# Shaping an Antibody Interface on a PilZ Domain

Target, a PilZ domain-containing protein from *Qipengyuania*: MTLQQRTFDRAASNLVIDCIVLRRRERAILCDISASGCRMELFDGFVQLGSTIIFELDERLAFAGEVVWTRGGEAGVQFTKPLPASIMTALEM

Starting antibody Fv, with H: for the heavy chain, L: for the light chain, no prefix for target residues, and sequential numbering along each chain: VH: EVKLHQSGAELVNPGASVKISCKAPGYTSSNFRMEWVKQRPGHGLEWIGEIYTGDGETNYNEKFKDKATFTADTSSNTAYMQLSSLTSDDSAVYYCAKNLKGYWGQGTTVTVSS VL: DIELTQSPSSMYASLGERVTITCKASQDVDQKLNWFQQKPGKSPKTLIYHANILADGVPSRFSGSGSGQDYSLIISSLEFEDMGIYYCLQGYDYPYTFGGGTKLELK

Folding the sequences together gives this model.
């Protein structure tokens, strides 16, 4: 198994990902990703408390969460269920 | 391509007020942060504050809290900044920017006459 | 307020040269740091946000790096269209603040 070189920024904090918010396709920046949640910010717009967000890694890998807090344009997201190993591996976590 | 359109230049007397508009295209999200920025020669760029167009929440730089007032009209995707009690120090170019992420207006020059 | 100190305040550089502009924050800004380019008479144009994410339509010769208090904008091979003034901005804590700018001129 080849070990991938990781950097703090790519593995831990600034992931650009597609998502669906209120039936609109958006781009988001995710950081502080764990199995249970993350912090996020939209490129265009902002999310509201209680919103459901579907994050899409590719055509077949997606996960969902709910906005549990907001601060400025940043939001905290709790995933509807802990991320499975397949998604954690895809996020290089 | 997203472009913000600001209202035109203003020449005004001291003590007056002006209201600057900033319109986002109708095909973009109507629920966003509009940031306002002041630029004067020799003073660089200053963040004035922001408004969340969806719910009208505002955050002001303390330096401008008694100078600037933000409003928004979500039906027209337009944000407004009113500057009050104008002095020569208020002569500047004022920009709007959507989410601080690259969608800037063209700027509105305000000139306060002596 | 969080102070951002840019270095240098101005510089001359040659075409094809690697250019580095720095921005030092008075406290940790958690990579909530953006870079903008402004040409005379024009609006600022966003280059980098969140320290290292390249904005859409910005040439790949631009990159950003840094964490904590220390951030850099890098132009890997300077082109004549890169002349202008560069600003950093922190979006970590209110009030948001800009650096003083770095004027980049062709040698």
């Amino acid at each position: 198994m080849t070990l991938q070189q990781r950097t703090f920024d790519r593995a831990a904090s600034n992931l650009v990902i597609d998502c669906i918010v209120l039936r609109r396709r958006e781009r988001a920046i995710l950081c502080d990703i764990s199995a249970s949640g993350c912090r996020m910010e939209l490129f265009d717009g902002f999310v509201q408390l209680g919103s459901t967000i579907i994050f899409e890694l590719d055509e077949r890998l997606a996960f969902a969460g709910e906005v549990v807090w907001t601060r400025g344009g940043e939001a905290g997201v709790q995933f509807t269920k802990p991320l499975p190993a397949s998604i954690m591996t895809a996020l290089e976590m | 391509e997203v472009k913000l359109h600001q209202s035109g230049a203003e020449l005004v007397n001291p003590g007056a007020s002006v209201k600057i508009s900033c319109k986002a295209p109708g095909y973009t999200s109507s629920n966003f942060r509009m940031e306002w920025v002041k630029q004067r020669p020799g003073h660089g760029l200053e963040w004035i504050g922001e408004i969340y167009t969806g719910d009208g929440e505002t955050n002001y730089n303390e330096k401008f809290k008694d100078k600037a007032t933000f409003t928004a009209d979500t039906s027209s995707n337009t944000a407004y900044m009113q500057l009050s009690s104008l002095t020569s120090d208020d002569s500047a170019v004022y920009y709007c920017a959507k989410n601080l992420k690259g969608y800037w207006g063209q700027g509105t020059t305000v000139t306060v006459s002596s | 307020d969080i102070e951002l100190t840019q270095s240098p305040s101005s510089m001359y550089a040659s075409l094809g040269e690697r250019v580095t502009i720095t921005c030092k924050a008075s406290q940790d800004v958690d990579q909530k740091l953006n870079w903008f380019q402004q040409k005379p008479g024009k609006s600022p144009k966003t280059l980098i946000y969140h320290a290292n994410i390249l904005a859409d339509g910005v040439p790949s010769r631009f990159s950003g790096s840094g964490s904590g208090q220390d951030y850099s904008l890098i132009i890997s091979s300077l082109e004549f269209e890169d002349m202008g003034i560069y600003y950093c901005l922190q979006g970590y804590d209110y009030p948001y603040t800009f650096g003083g700018g770095t004027k980049l001129e062709l040698k």

All structures and outcomes here are computed; no binding was measured.

## CDR-H1 and CDR-L2

Trial 1 combined H:S29V/H:N31Q/H:F32L in CDR-H1 with L:D56E in CDR-L2. Predicted binding was reduced, so the starting design stayed the running best. Neither version could be placed reliably on the target, so there are no trustworthy contacts to explain the result. Chemically, the set removed a hydroxyl, lengthened an amide, replaced an aromatic ring and lengthened an acid.

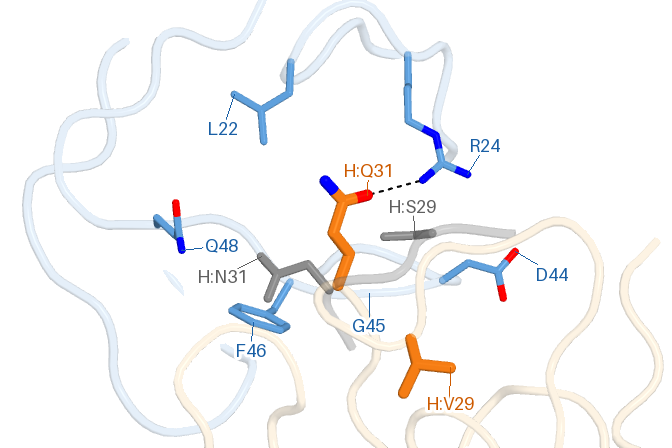
H:S29V and H:N31Q near target residues L22, R24, D44, G45, F46 and Q48, with the old side chains gray, the new ones orange and the target blue. In every panel, a dashed line is a polar contact in that particular model; the text follows the consensus of the predictions, so the two can differ.

Trial 2 made two neighboring substitutions in CDR-L2, L:N52S/L:I53L. The pair is predicted to bind more tightly than the starting design, and both were carried forward. The model now placed L:L53 against N14, with L:S52 only grazing that residue. Since the earlier design had no reliable placement, the gain cannot be traced to a particular contact.

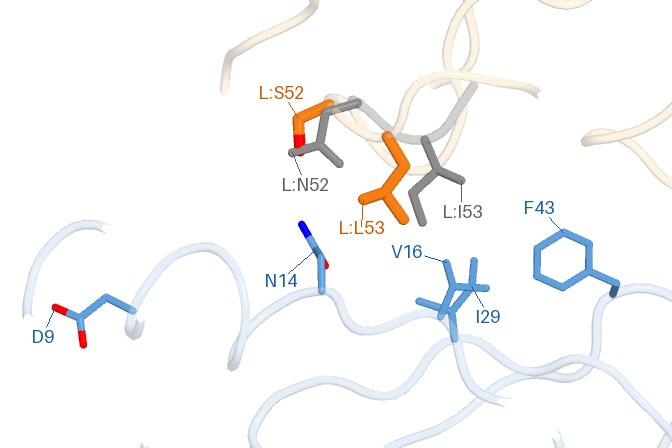
L:I53L and L:N52S beside target residues D9, N14, V16, I29 and F43.

## The D44–F46 loop and the light-chain framework

Trial 3 joined H:Y52W in CDR-H2, H:N99D in CDR-H3 and L:Y94R in CDR-L3. It is computed to be strongly unfavorable, and the running best was kept. There, H:Y52 lay against D44, G45 and F46, while the side chain of H:N99 hydrogen-bonded to D44 and to the backbone of F43. L:Y94 made only slight contact with F46. The variant had no reliable placement. One likely problem is that H:N99D brought a negative charge toward the acidic D44.

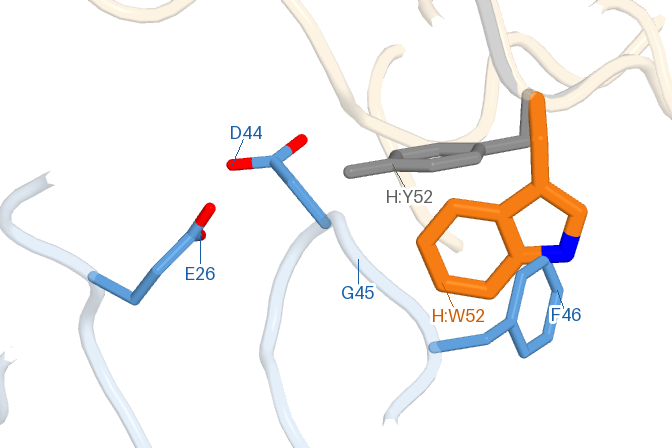
H:Y52W, with the variant laid onto the earlier design's pose, near target residues E26, D44, G45 and F46.

Trial 4 paired H:F32L in CDR-H1 with L:Y49W in the light-chain framework. Predicted binding was improved, and both substitutions were kept. H:F32 had packed on D44; H:L32 touched F46 only lightly. L:Y49 had packed on V16, I29 and F43, whereas L:W49 covered I29, E41 and F43. The binder also shifted: H:Y52 and H:K101 gained hydrogen bonds to the backbones of G72 and L42, while H:N99 lost its bond to D44. The gain probably reflects this rearrangement as a whole, so neither substitution can be credited alone.

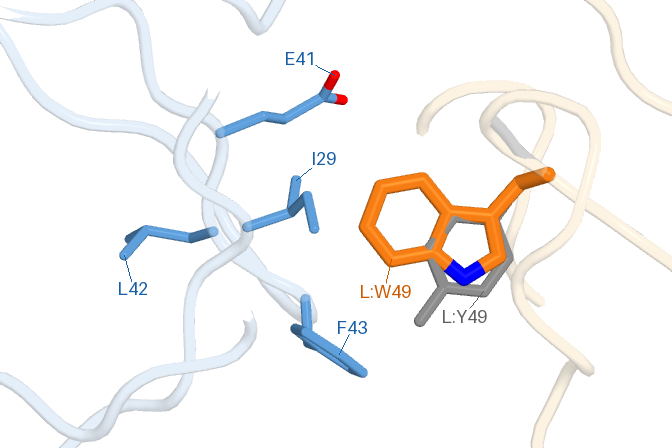
L:Y49W, with the old binder laid onto the new pose, near target residues I29, E41, L42 and F43.

Trial 5 combined H:L32Y, L:S52N, L:L53V and L:Y92W, the last in CDR-L3. The set is computed to be favorable and became the running best. H:Y32 still only brushed F46, but L:N52 gained a hydrogen bond to N14, and L:V53 packed on N14 as well as I29 and F43. L:W92 kept its backbone hydrogen bond to R71 and now packed on it too, perhaps because a broad aromatic ring suits a positively charged arginine. Elsewhere, L:K32 formed a salt bridge with E41, while H:R33 lost its packing on F46 and G72.

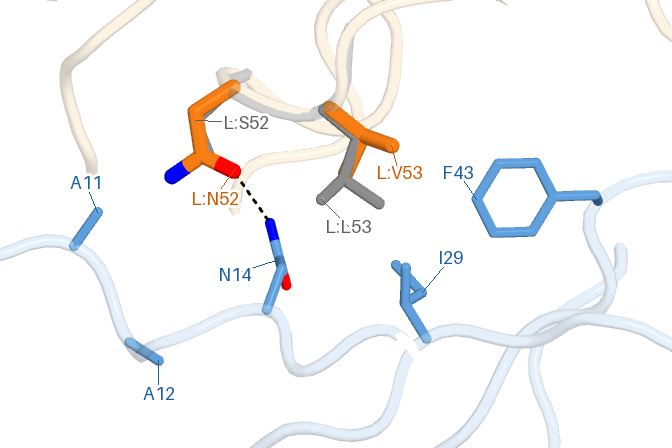
L:L53V and L:S52N, with the old binder laid onto the new pose, near target residues A11, A12, N14, I29 and F43.

Trial 6 brought together H:N99R, L:D30E in CDR-L1 and L:W49N. It is predicted to bind more tightly, and all three were carried forward. Their own contacts do not explain this. H:R99 lost the bond to D44, L:N49 kept only the packing on I29, and L:E30 traded a salt bridge with R39 for a backbone hydrogen bond, while sitting near the like-charged D32. The binder shifted again, however, and H:R33 formed a salt bridge with E41 as H:K101 gave its own up. That new pairing of opposite charges may have helped.

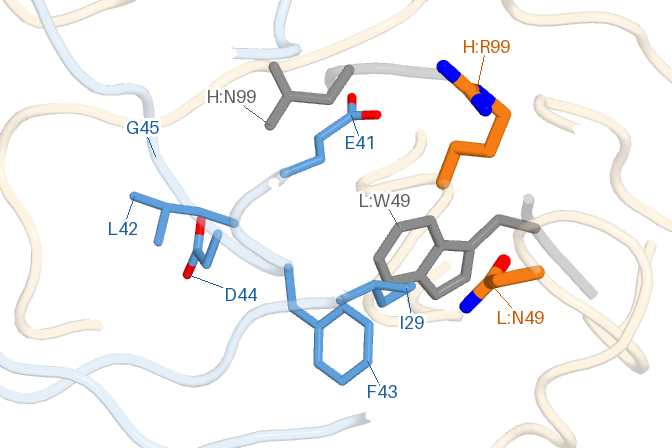
L:W49N and H:N99R near target residues I29, E41, L42, F43, D44 and G45.

## Around E41 and N14

Trial 7 tested H:R33H with L:H50L in CDR-L2. Predicted binding was greatly reduced, and neither was kept. In the running best, H:R33 paired with E41; L:H50 hydrogen-bonded to E41, packed on I29, C31 and E41, and made a backbone hydrogen bond to N14. The variant could not be placed with confidence. A plausible reason is that both changes weakened the match to acidic E41, since histidine carries less positive charge than arginine and leucine's side chain cannot hydrogen-bond.

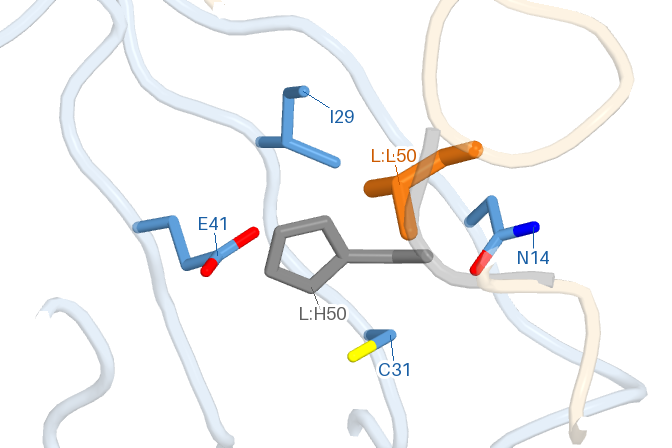
L:H50L near target residues N14, I29, C31 and E41.

Trial 8 changed the light chain only, with L:V53I/L:W92Y/L:Y94P. The set is predicted to bind more weakly, so the running best stood. L:I53 reached V16 as well as N14, and L:Y92 still packed on R71, now with a side-chain hydrogen bond to it. L:P94 lost the packing of L:Y94 on G72, as might be expected when a large ring is replaced by a small one. L:N52 also lost its hold on S13 and the backbone of N14.

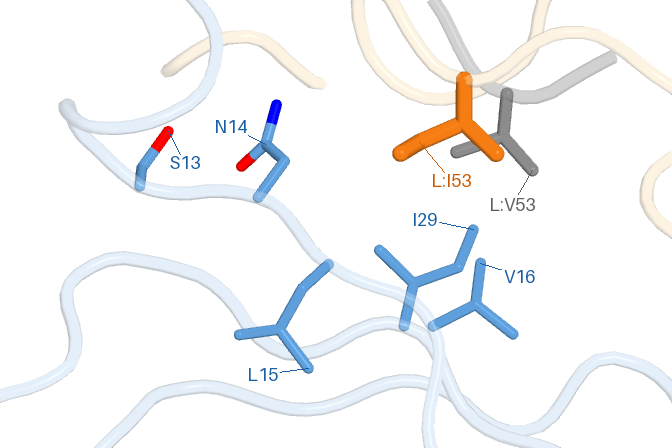
L:V53I near target residues S13, N14, L15, V16 and I29.

Trial 9 placed lysine at two heavy-chain positions, H:R33K/H:L100K. This is computed to be strongly unfavorable, and the running best was unchanged. H:K33 lost the salt bridge with E41, while H:K100 gained one and still packed on E41 and F43. Restoring the charge pair from another position was therefore not enough. One possible cost is that lysine put a charge where leucine had offered F43 a nonpolar surface.

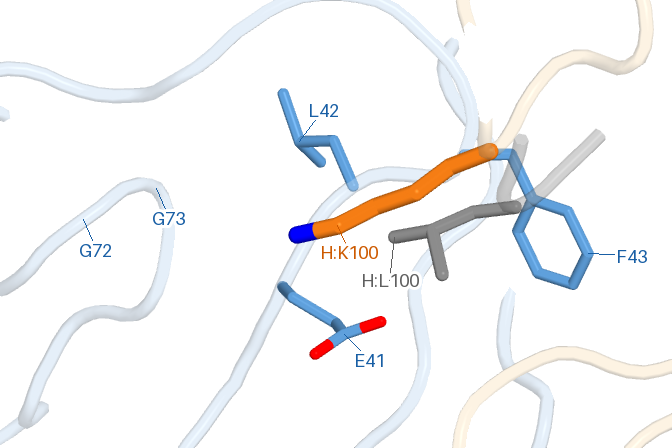
H:L100K near target residues E41, L42, F43, G72 and G73.

## The CDR-H1 tip and its neighbors

Trial 10 was a single substitution, H:Y32L. Predicted binding was improved, and leucine was carried forward. Both side chains touched the D44–G45 stretch only lightly, so the direct contact explains little. Around it, H:R33 gained a backbone hydrogen bond to D44, H:Y52 packed on G45 and H:K101 packed on F43, at the cost of the H:Y52 hydrogen bond to the backbone of G73. The smaller, nonpolar leucine may let its neighbors settle better.

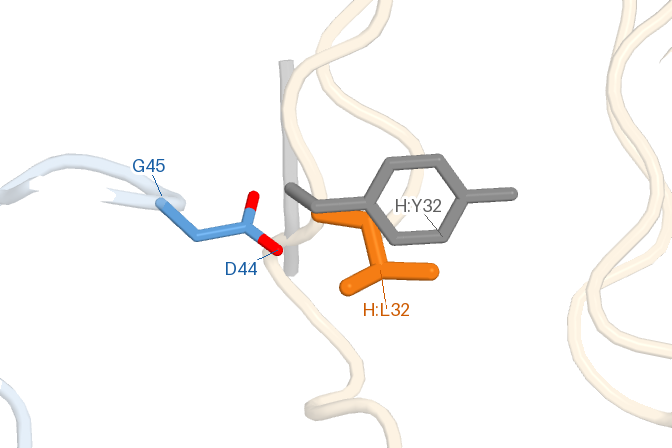
H:Y32L near target residues D44 and G45.

Trial 11 combined H:K98Y/H:R99N in CDR-H3 with L:N49L/L:N52Q. It is predicted to bind far more weakly, and none was kept. H:Y98 replaced lysine's salt bridge with D44 by hydrogen bonds to D44 and the backbone of G45. H:N99, like H:R99, made only slight contact. L:L49 moved its packing from I29 to F43, and L:Q52 lost the hydrogen bond to the backbone of N14. H:Y52 and H:D55 also let go of G45 and F46. The contacts do not show which change cost most.

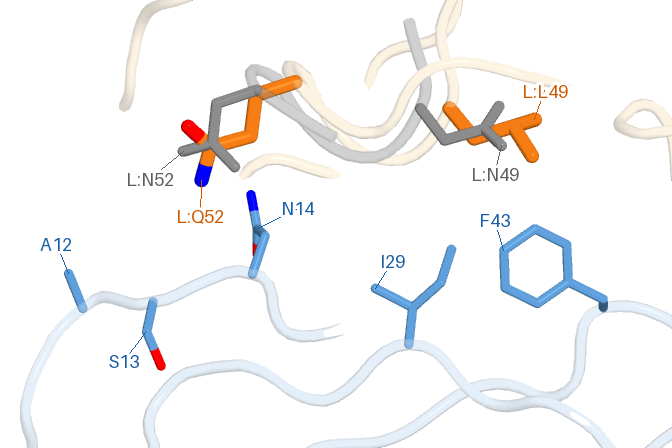
L:N52Q and L:N49L near target residues A12, S13, N14, I29 and F43.

Trial 12 tried H:R33T/H:Y52L/L:K32H/L:Y96M. Predicted binding was greatly reduced, and the running best remained. H:T33 packed on G45 but lost the salt bridge with E41. L:H32 lost salt bridges with E41 and E74, keeping a hydrogen bond to E74. H:L52 held F46 but not G45, and L:M96 lost a slight contact with G73. Removing positive partners from E41 on both chains at once is a likely contributor.

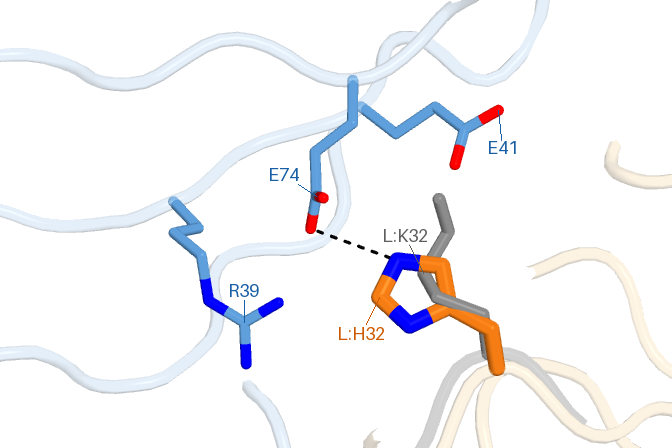
L:K32H near target residues R39, E41 and E74.

Trial 13 tested H:R33H/H:K98H/L:H50Q. The set is computed to be strongly unfavorable and was not adopted. H:H33 made no lasting contact, and H:H98 exchanged its links to D44 for a hydrogen bond to the backbone of F43. L:Q50 kept its hydrogen bonds to N14 and E41 but packed less widely. The loss of arginine's charge opposite E41 probably mattered, though the three changes were not separated.

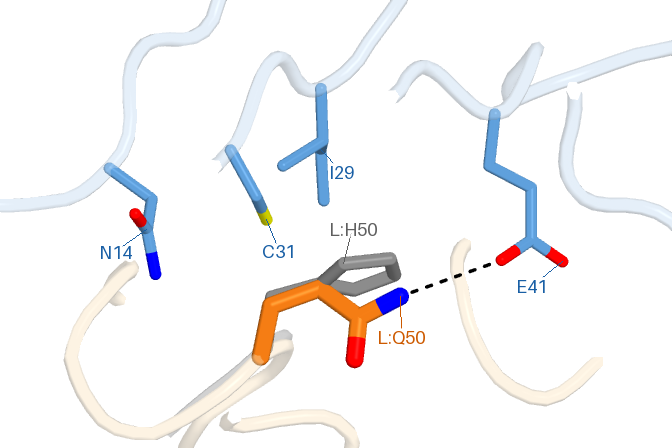
L:H50Q near target residues N14, I29, C31 and E41.

## CDR-H3 and the rim

Trial 14 made H:K98N alone. Predicted binding was essentially unchanged, and lysine was retained. The salt bridge with D44 gave way to hydrogen bonds to D44 and the backbone of F43. These polar contacts may roughly compensate for the lost charge pair.

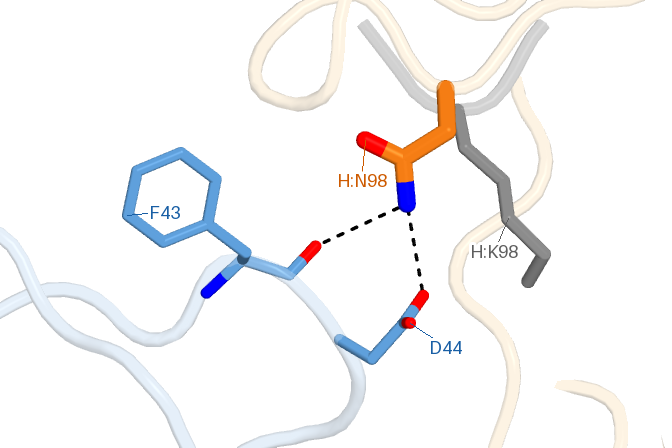
H:K98N near target residues F43 and D44.

Trial 15 made H:S29Y alone, and it too left predicted binding about where it was; serine stayed. H:S29 had only grazed R24, and H:Y29 made no lasting contact. A position this peripheral would be expected to matter little.

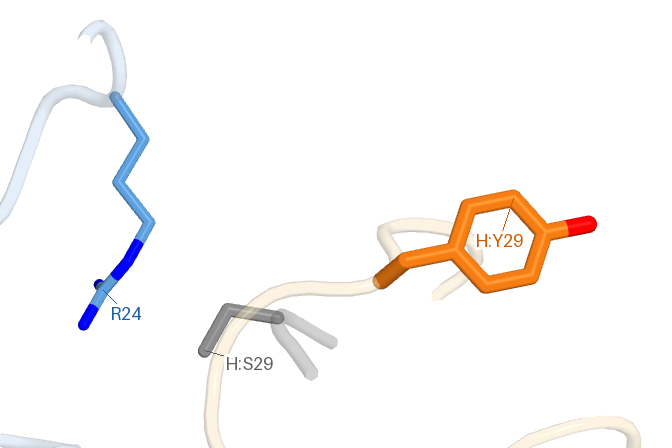
H:S29Y near target residue R24.

Trial 16 joined H:L100I/L:E30G/L:N49S/L:W92Q. It is predicted to bind far more weakly, and the running best held. H:I100 kept the packing on E41 and F43. L:G30 lost the salt bridge with R39, L:S49 barely met I29, and L:Q92 touched R71 only lightly. Glutamine has no aromatic ring to lay against that arginine, a plausible part of the loss.

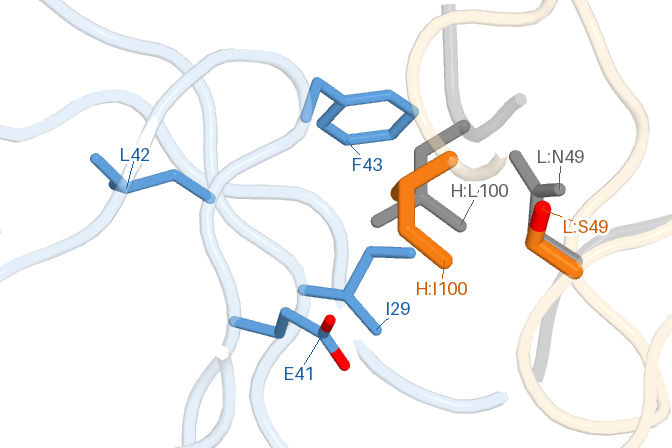
H:L100I and L:N49S near target residues I29, E41, L42 and F43.

Trial 17 combined H:L100F/L:K32A/L:V53N. Predicted binding was greatly reduced, and no change was kept. The variant had no dependable placement, so its new contacts are unknown. Alanine cannot supply the positive charge that L:K32 had offered E41 and E74, which may be one cause.

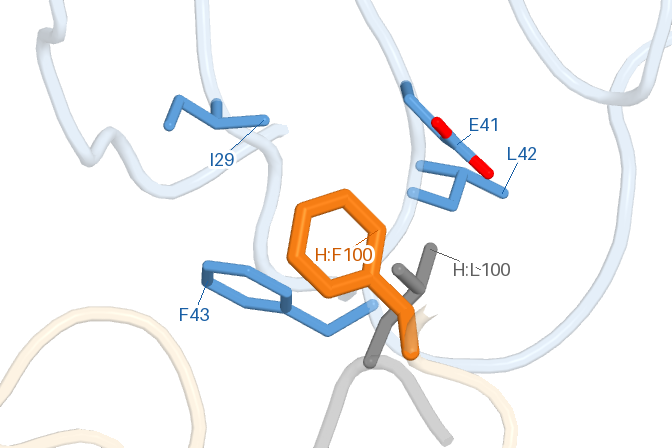
H:L100F near target residues I29, E41, L42 and F43.

Trial 18 combined H:L32Y/H:D55W/L:W92F. The set is computed to be unfavorable, and the running best was retained. H:Y32 touched the same residues as leucine, and H:W55 extended its packing from F46 to Q48. L:F92 still packed on R71 but lost its backbone hydrogen bond, and L:D93 lost its salt bridge there. Weaker polar pairing with R71 may outweigh the added aromatic surface.

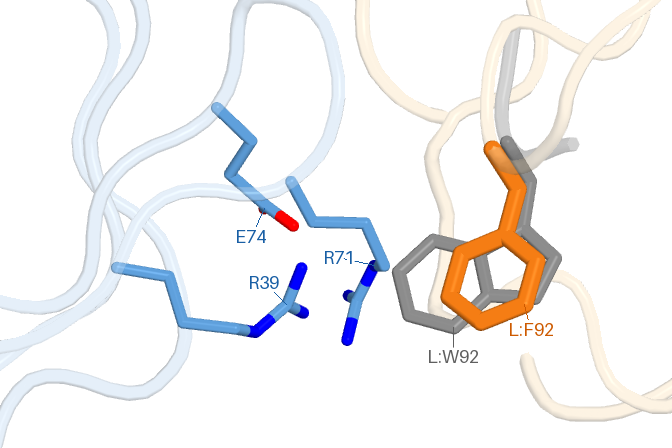
L:W92F near target residues R39, R71 and E74.

## The assembled interface

The overall best is the design from trial 10, with a large predicted improvement over the start and a confidently modelled interface. It differs from the start by H:F32L/H:N99R/L:D30E/L:Y49N/L:I53V/L:W92 in place of L:Y92.

Final design: VH: EVKLHQSGAELVNPGASVKISCKAPGYTSSNLRMEWVKQRPGHGLEWIGEIYTGDGETNYNEKFKDKATFTADTSSNTAYMQLSSLTSDDSAVYYCAKRLKGYWGQGTTVTVSS VL: DIELTQSPSSMYASLGERVTITCKASQDVEQKLNWFQQKPGKSPKTLINHANVLADGVPSRFSGSGSGQDYSLIISSLEFEDMGIYYCLQGWDYPYTFGGGTKLELK

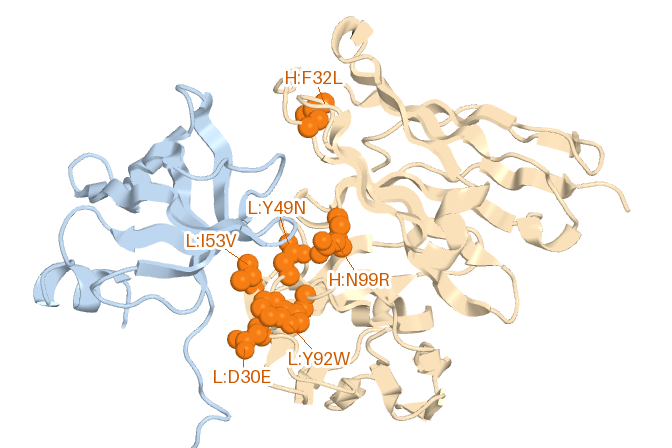
The whole final complex, with the target pale blue, the binder pale orange and the side chains that differ from the start as orange spheres.

## What this target wants from a binder

The predictions favor positive charge facing E41 and E74. Arginine at H:33 and lysine at L:32 fill that role; every replacement tried at either position accompanied a large predicted loss, though always alongside other changes. L:H50 adds polar contact with E41 and N14, and neither leucine nor glutamine served in its place.

Near F43 to F46, the best design uses H:Y52 for packing, H:L100 for a nonpolar surface and H:K98 for D44. Asparagine is predicted to serve about as well at H:98. Leucine at H:32 has the clearest support, because trial 10 isolated it. Avoid adding acid near D44; the evidence from H:N99D is suggestive, not isolated.

On the light chain, L:N52 suits the polar N14 region, and tryptophan at L:92 suits R71. Tyrosine, phenylalanine and glutamine at L:92 all came with weaker predicted binding, again in combinations. Modest packing from L:N49 on I29 appears sufficient. At the rim, H:29 offers little to gain. Above all, the predictions favor protecting the charged pairs before enlarging side chains.